# Substitutions in a minibinder against SoxR

The target was the redox-sensitive transcriptional activator SoxR from Gammaproteobacteria.

Target sequence: MPMTTLDIADVARLSGIPVASLRYYEQRGLIASVGRSGLRRLFASEVLERLHLIGLARMAGFSLREIGSVFALRGDRPLERLALQARVDALDETIRQLSALRDGLQHACTCDQADFTRCDDFRAIVDGRIDEPQAVAGAIR

Starting binder sequence: MTRKERIYEEAEAILFRLWQEIDEMEDQRASPFAIARAQREAADFMKAFLAERGLDYDDFFQAQ

In silico complex, binder last:
């Protein structure tokens, strides 16, 4: 057994990932416990590095399904180069949208209008980025 | 099977189903805000489900 082990609460605290997500990640095979202390599930401390990489992939916009694929191909030149490029392109679009929001907020900071929420530039950004579509309502229920 | 074990088995099935729904939201490119809200609501549901049956949320995750 590894010299350093962590229970799931310690893993959650150190990684910032909720315990429910960690249990789901284990069920999906993205992480694995290495033993038990009584009923407590134990993880090697190396799990934190794997969780950090999962977190980075999620920040880059990979879904959990895609992350499973990426880890399976670590160290090789995968046939999934087009999928990686698609993530780069999606990230570029996110950066563009965040830059527009930053610019809108900067205009709001210098806008002469008494209520910046009525500024045309600010409202155009907010309406386009805050109003989530109702497309997924049926999928949740 | 004990009462506690039956409840934990039920809770695990619920957890898996709720997170599968969240995976579908991710596949459909739901916003990070919507994903975080769904995860919070799923965790709250799990806490309530276990608490109504006299069981603790954190204990459930360590008991497997």
């Amino acid at each position: 057994m590894p010299m350093t082990t962590l229970d799931i609460a310690d893993v959650a605290r150190l990684s910032g990932i909720p315990v429910a997500s960690l249990r789901y990640y284990e069920q999906r095979g993205l992480i694995a416990s290495v033993g038990r202390s009584g009923l407590r599930r134990l993880f090697a401390s190396e799990v934190l590095e794997r969780l950090h990489l999962i977190g980075l992939a999620r920040m880059a916009g990979f879904s959990l399904r895609e992350i499973g694929s990426v880890f399976a191909l670590r160290g090789d030149r995968p046939l999934e180069r087009l999928a990686l490029q698609a993530r780069v392109d999606a990230l570029d679009e996110t950066i563009r949208q965040l830059s527009a929001l930053r610019d809108g907020l900067q205009h709001a900071c210098t806008c002469d209008q008494a209520d910046f929420t009525r500024c045309d530039d600010f409202r155009a950004i907010v309406d386009g980025r805050i109003d989530e579509p109702q497309a997924v309502a049926g999928a949740i229920r | 099977m004990t009462r506690k074990e039956r409840i934990y088995e039920e809770a695990e099935a619920i957890l898996f189903r709720l997170w599968q729904e969240i995976d579908e939201m991710e596949d459909q490119r739901a916003s990070p805000f919507a994903i975080a809200r769904a995860q919070r609501e799923a965790a709250d549901f799990m806490k309530a489900f276990l608490a109504e049956r006299g069981l603790d949320y954190d204990d459930f995750f360590q008991a497997q």

All structures and outcomes reported here were predicted by computation, and none was measured experimentally.

(1) Asp27→Leu, in binder helix 1, was computed to leave binding essentially unaltered. Neither this candidate nor the starting design could be placed reliably on the target, so no contacts could be compared. The starting design remained the parent, the best design so far and the basis for the next candidate.

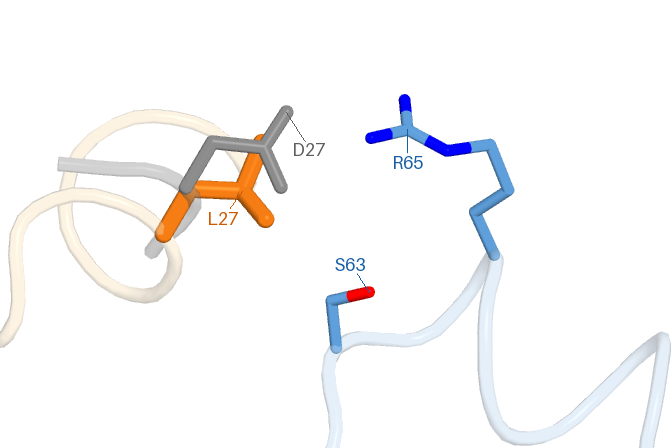
Asp27→Leu with target Ser63 and Arg65, showing the old side chain in gray, the new one in orange and target residues in blue. Each close-up shows one of several predicted models, with close polar atoms joined by dashes; the description keeps to bonds found in a majority of the models.

(2) Predicted affinity following Gln62→Val, in helix 3, stayed near that of the parent. Exchanging an amide for a branched hydrocarbon left the binding mode unresolved, and the substitution was not kept.

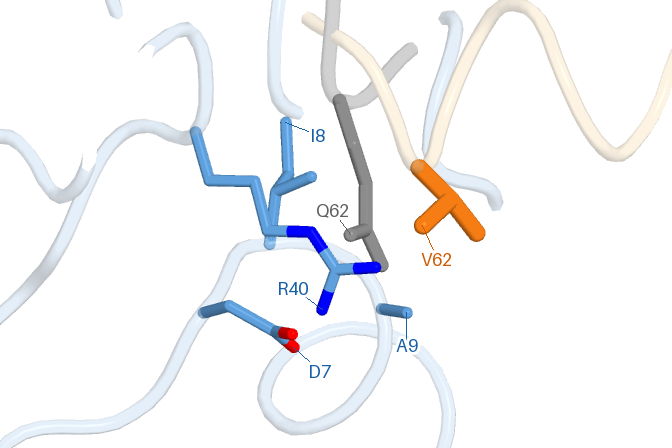
Gln62→Val with target Asp7, Ile8, Ala9 and Arg40.

(3) According to the prediction, the Asp23→Tyr candidate bound better than the parent. The binder now adopted a defined position, in which Tyr23 of helix 1 hydrogen-bonded to target Ser21 and lay against target Tyr24, Tyr25, Arg58, Leu64 and Ile140. The ring and its hydroxyl probably reached a surface that the short aspartate could not. This candidate became the parent.

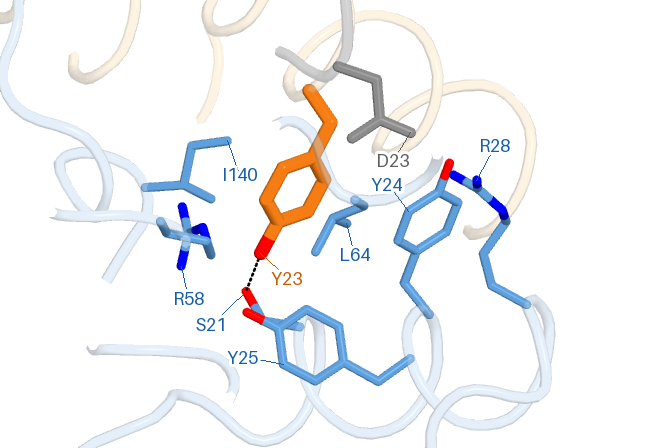
Asp23→Tyr with target Ser21, Tyr24, Tyr25, Arg58, Leu64 and Ile140.

(4) The model suggested that Pro32→Ile severely hindered recognition of the target. Binder Pro32 had made no consistent target contact, yet with isoleucine the complex became uncertain. Contacts did not explain the loss, although proline may have helped to shape the beginning of helix 2. Proline was retained.

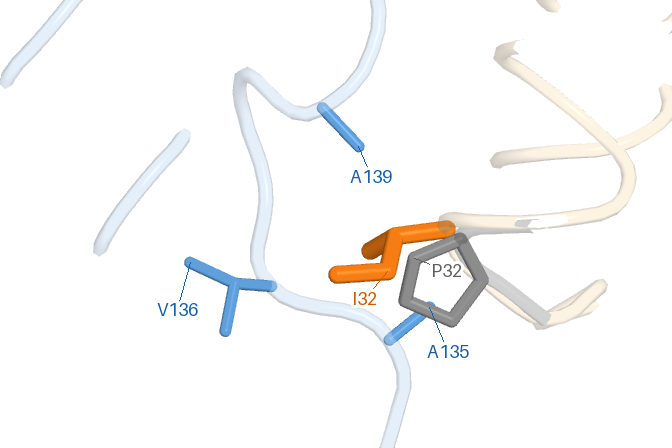
Pro32→Ile overlaid on the parent's pose, with target Ala135, Val136 and Ala139.

(5) What Ala63→Val produced in the model was largely unaltered binding. Alanine, in the binder's terminal loop, only grazed target Leu39, whereas valine rested against it. The added hydrophobic contact brought no evident benefit, and the parent stood.

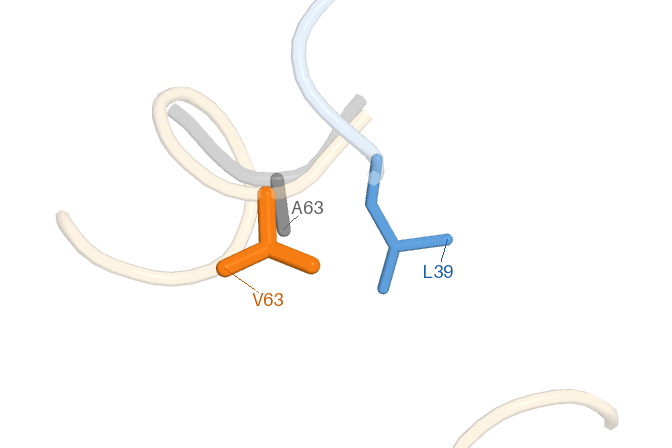
Ala63→Val with target Leu39.

(6) The candidate combining Phe61→Asp and Gln62→Gly was predicted to have lower affinity. In the parent's helix 3, Phe61 covered target Val19, Ala20 and Arg23, while Gln62 hydrogen-bonded to target Arg40. The candidate had no dependable placement and was dropped. Lost nonpolar contact or a helix loosened by glycine could have been responsible, but the effects were not separable.

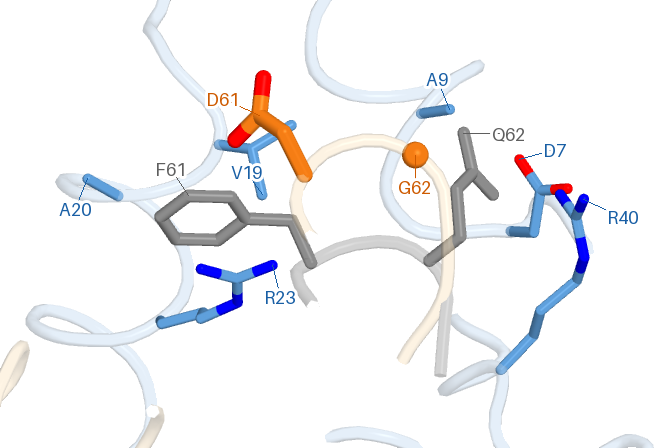
Phe61→Asp and Gln62→Gly with target Val19, Ala20, Arg23 and Arg40.

(7) For Glu26→Arg, in helix 1, weaker binding was computed. Binder Glu26 had formed a salt bridge with target Arg58, hydrogen-bonded to the target backbone at Gly138 and Ala139, and touched target Ile140. With arginine the binding mode was unresolved, plausibly because charge reversal turned attraction to target Arg58 into repulsion. The parent was kept.

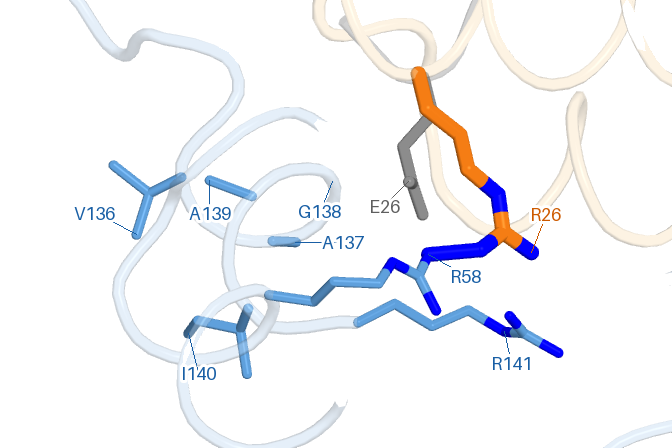
Glu26→Arg with target Arg58, Gly138, Ala139 and Ile140.

(8) Modelled affinity following Phe61→Met increased relative to the parent. Methionine preserved the contacts with target Val19 and Ala20 but gave up target Arg23. Elsewhere, binder Tyr8 gained contact with target Leu39 and binder Gln64 with target Ile8 and Val19, while binder Glu12 lost a hydrogen bond to target Gln27. A flexible nonpolar chain may have fitted this patch more easily than a rigid ring. Met61 was carried forward.

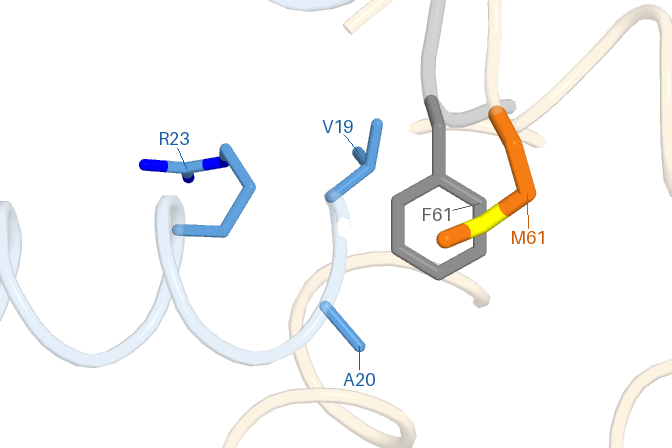
Phe61→Met with target Val19, Ala20 and Arg23.

(9) The Glu26→Tyr candidate was predicted to bind worse than the parent. Tyrosine lay against target Arg58 and hydrogen-bonded to the target backbone at Arg58 and Phe62, but the salt bridge disappeared. Binder Ile22, Tyr23 and Gln39 also lost interactions with target Ile140. In this background, the new contacts apparently did not offset those losses, and the substitution was set aside.

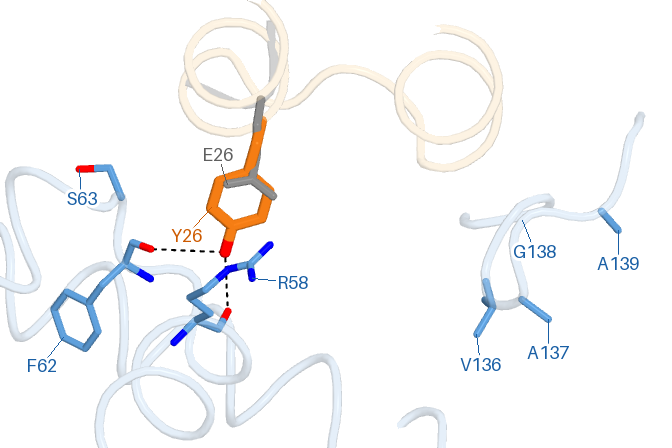
Glu26→Tyr with target Arg58, Phe62 and Ser63.

(10) The model indicated that Gln20→Asp, in helix 1, hindered recognition. Aspartate kept glutamine's contact with target Tyr24 and added a hydrogen bond to it, and binder Glu24 gained a salt bridge with target Arg65. However, binder Tyr23 lost its hydrogen bond to target Ser21, and binder Tyr8 and Leu15 parted from target Leu39 and Ala20, respectively. These losses may have outweighed the gains. The parent was unchanged.

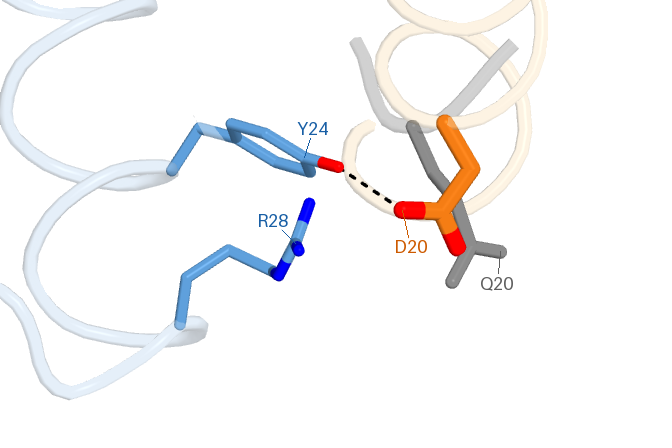
Gln20→Asp with target Tyr24 and Arg28.

(11) Pro32→Met produced much weaker predicted binding. In this parent, binder Pro32 sat against target Ala135, whereas the methionine candidate could not be positioned with confidence and was discarded. Both a branched and a flexible hydrophobic replacement had now fared badly, suggesting that proline's backbone constraint mattered more than its nonpolar surface.

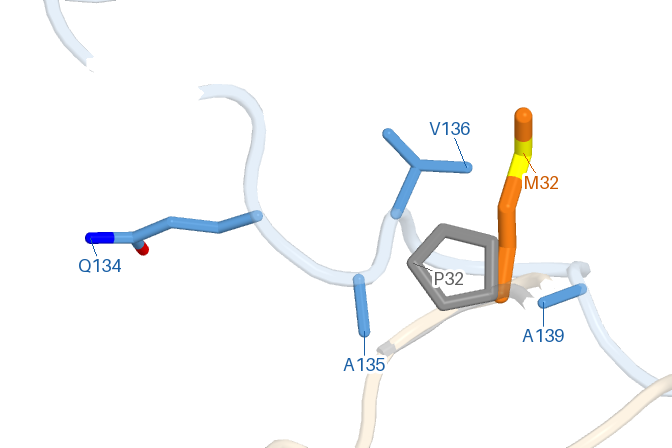
Pro32→Met overlaid on the parent's pose, with target Gln134, Ala135 and Val136.

(12) The pairing of Leu15→Glu and Met61→Gln was classed by the model as affinity-lowering. Binder Glu15, in helix 1, retained leucine's contact with target Ala20 and added a salt bridge to target Arg23. Binder Gln61 still met target Val19 but no longer Ala20, and binder Gln64 lost target Ile8. Polar groups may have suited this nonpolar patch poorly, though neither substitution was tested alone. Neither was kept.

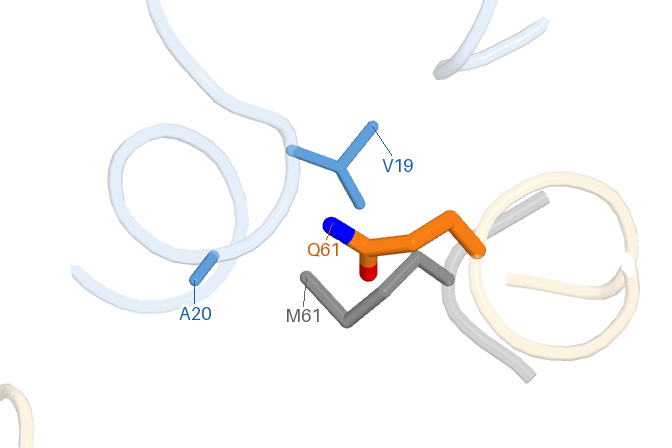
Met61→Gln with target Val19 and Ala20.

(13) For Leu15→Phe together with Asp27→Leu, far weaker binding was computed. In the parent, Leu15 contacted target Ala20 and Asp27 only brushed target Ser63. The candidate gave no reliable complex and was dropped. Crowding by the larger ring or loss of an acid near target Arg65 might have contributed, but neither change could be singled out.

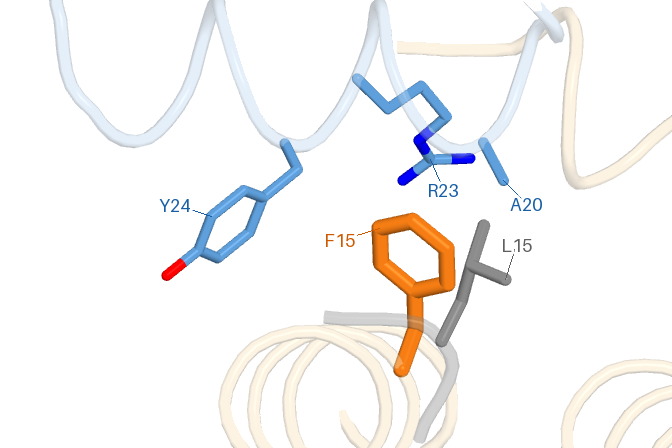
Leu15→Phe with target Ala20, Arg23 and Tyr24.

(14) Predicted affinity following Glu26→Gly fell sharply. Glycine lost the salt bridge to target Arg58 and kept only marginal contact with target Ile140, from which binder Gln39 also disengaged. Besides removing the charge, glycine probably made helix 1 less stable. The parent was retained.

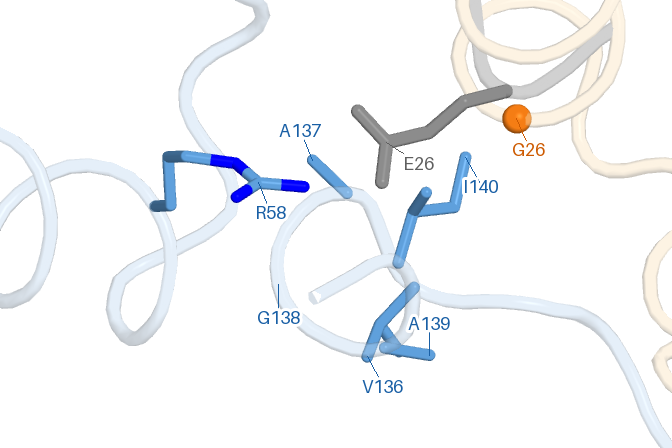
Glu26→Gly with target Arg58 and Ile140.

(15) According to the prediction, the Tyr23→Glu candidate bound better than the parent. Glutamate gave up tyrosine's contacts with target Ser21, Tyr25 and Ile140, but stayed against target Tyr24 and Leu64, hydrogen-bonded to the former and made a salt bridge with target Arg28. The binder shifted, bringing its Phe16 onto target Arg23 and its Trp19 onto target Ser21. Glutamate may have combined a charge suited to this basic surface with reach that the original aspartate lacked. This candidate became the parent.

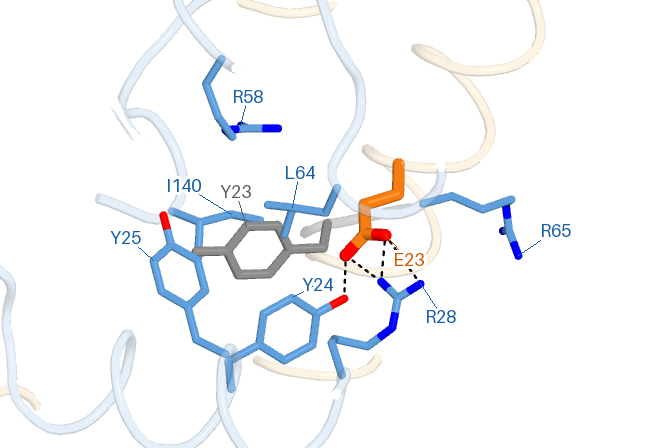
Tyr23→Glu with target Tyr24, Arg28, Arg58 and Leu64.

(16) The model suggested that Glu12→Gln with Glu23→Leu greatly impaired recognition. These helix 1 glutamates had formed salt bridges with target Arg23 and Arg28, respectively, and without them the binder's placement became uncertain. Loss of charge pairing was a likely cause, although the share of each substitution was unknown. Both glutamates were retained.

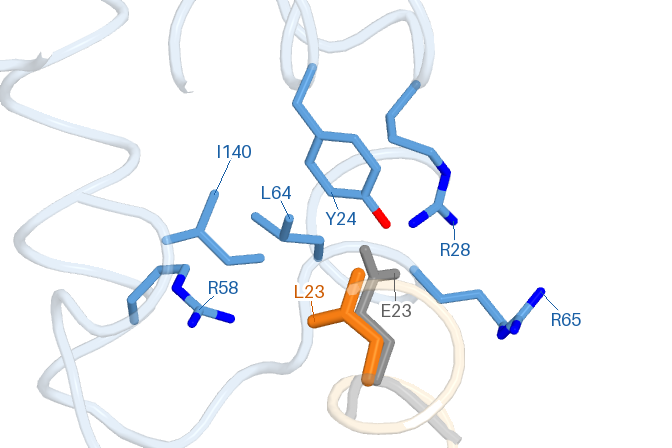
Glu23→Leu overlaid on the parent's pose, with target Tyr24, Arg28, Arg58 and Leu64.

(17) What Gln20→Asp and Glu26→Tyr produced together was tighter predicted binding. Binder Asp20 kept a backbone hydrogen bond with target Tyr24, adding a side-chain hydrogen bond to it and a salt bridge to target Arg28. Binder Glu23 gave up its equivalent bonds and instead paired with target Arg58 and hydrogen-bonded to the backbone of target Leu64. Binder Tyr26 lay across target Arg58, Gly61, Phe62 and Ser63. Each substitution had been unfavorable alone when the binder carried Tyr23. The difference may have been that binder Glu23 could now take over the salt bridge surrendered at position 26. Both substitutions were carried forward.

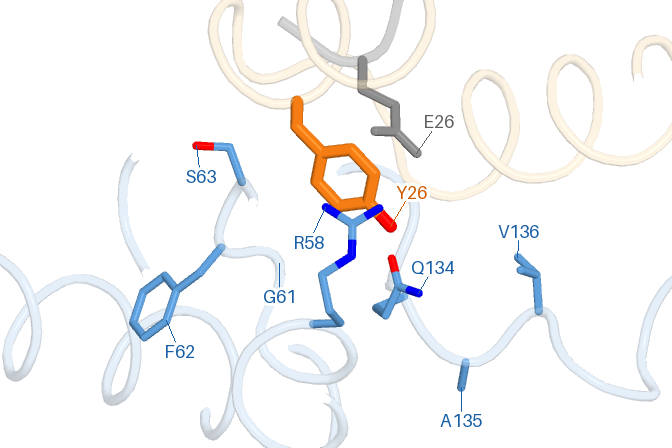
Glu26→Tyr with target Arg58, Gly61, Phe62 and Ser63.

(18) Arg40→Trp, in binder helix 2, was classed by the model as roughly affinity-preserving. Neither side chain engaged the target consistently, which probably explained the tolerance, although the binder shifted and its Pro32 lost contact with target Gln134. The substitution was not adopted.

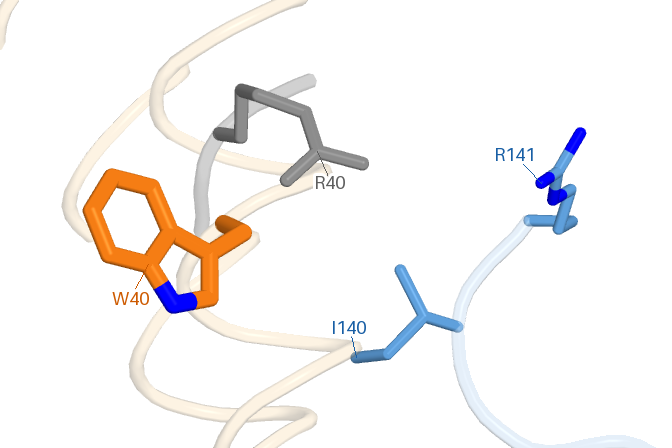
Arg40→Trp with target Ile140 and Arg141.

(19) For Phe16→Ile, in helix 1, much weaker binding was computed. Phenylalanine had spanned target Arg23, Tyr24 and Gln27, whereas isoleucine reached only the latter two. The binder moved, and although its Trp19 gained a hydrogen bond to target Ser21, its Asp20 lost the backbone hydrogen bond with target Tyr24 and its Met61 left target Pro18. The broad, flat ring probably helped to seat helix 1. The parent was kept.

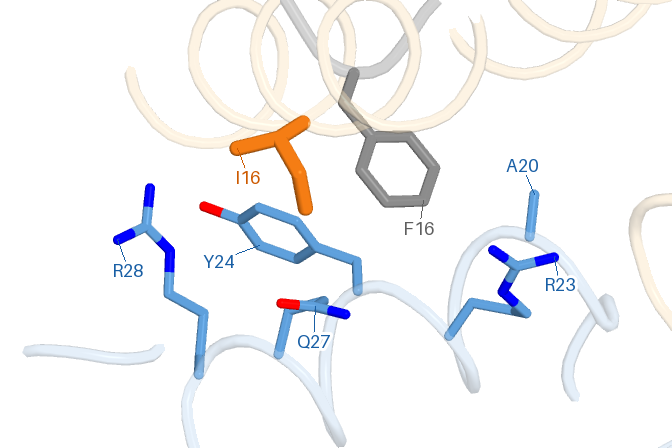
Phe16→Ile with target Arg23, Tyr24 and Gln27.

Candidate 17 was the best design overall and was predicted to bind far better than the start, from which it differed by Gln20→Asp, Asp23→Glu, Glu26→Tyr and Phe61→Met. Its interface was modelled with confidence.

Final binder sequence: MTRKERIYEEAEAILFRLWDEIEEMYDQRASPFAIARAQREAADFMKAFLAERGLDYDDFMQAQ

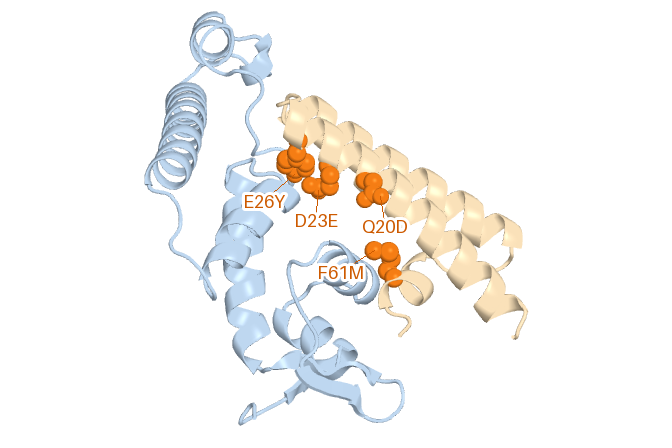
The final complex, with the target in pale blue, the binder in pale orange and side chains differing from the start as orange spheres.

The predictions favored a binder whose helix 1 offered acids to the target's arginines: binder Glu12, Asp20, Glu23 and Asp27 paired with target Arg23, Arg28, Arg58 and Arg65, respectively. Aromatic side chains lay between them, with binder Phe16 and Trp19 around target Tyr24, and binder Tyr26 on the target's Gly61–Ser63 loop. Binder Asp20 and Tyr26 were favored only as a pair alongside Glu23. Beyond helix 1, the predictions preferred proline at binder position 32 and flexible, nonpolar methionine at position 61, beside target Pro18, Val19 and Ala20.

The predictions disfavored removing the acidic partner of target Arg58 without supplying another, replacing binder Pro32, and exchanging the ring of binder Phe16 for a smaller branched chain. Polar residues at binder position 61 and neutral ones in place of binder Glu12 and Glu23 also fared poorly, although that evidence came only from paired substitutions.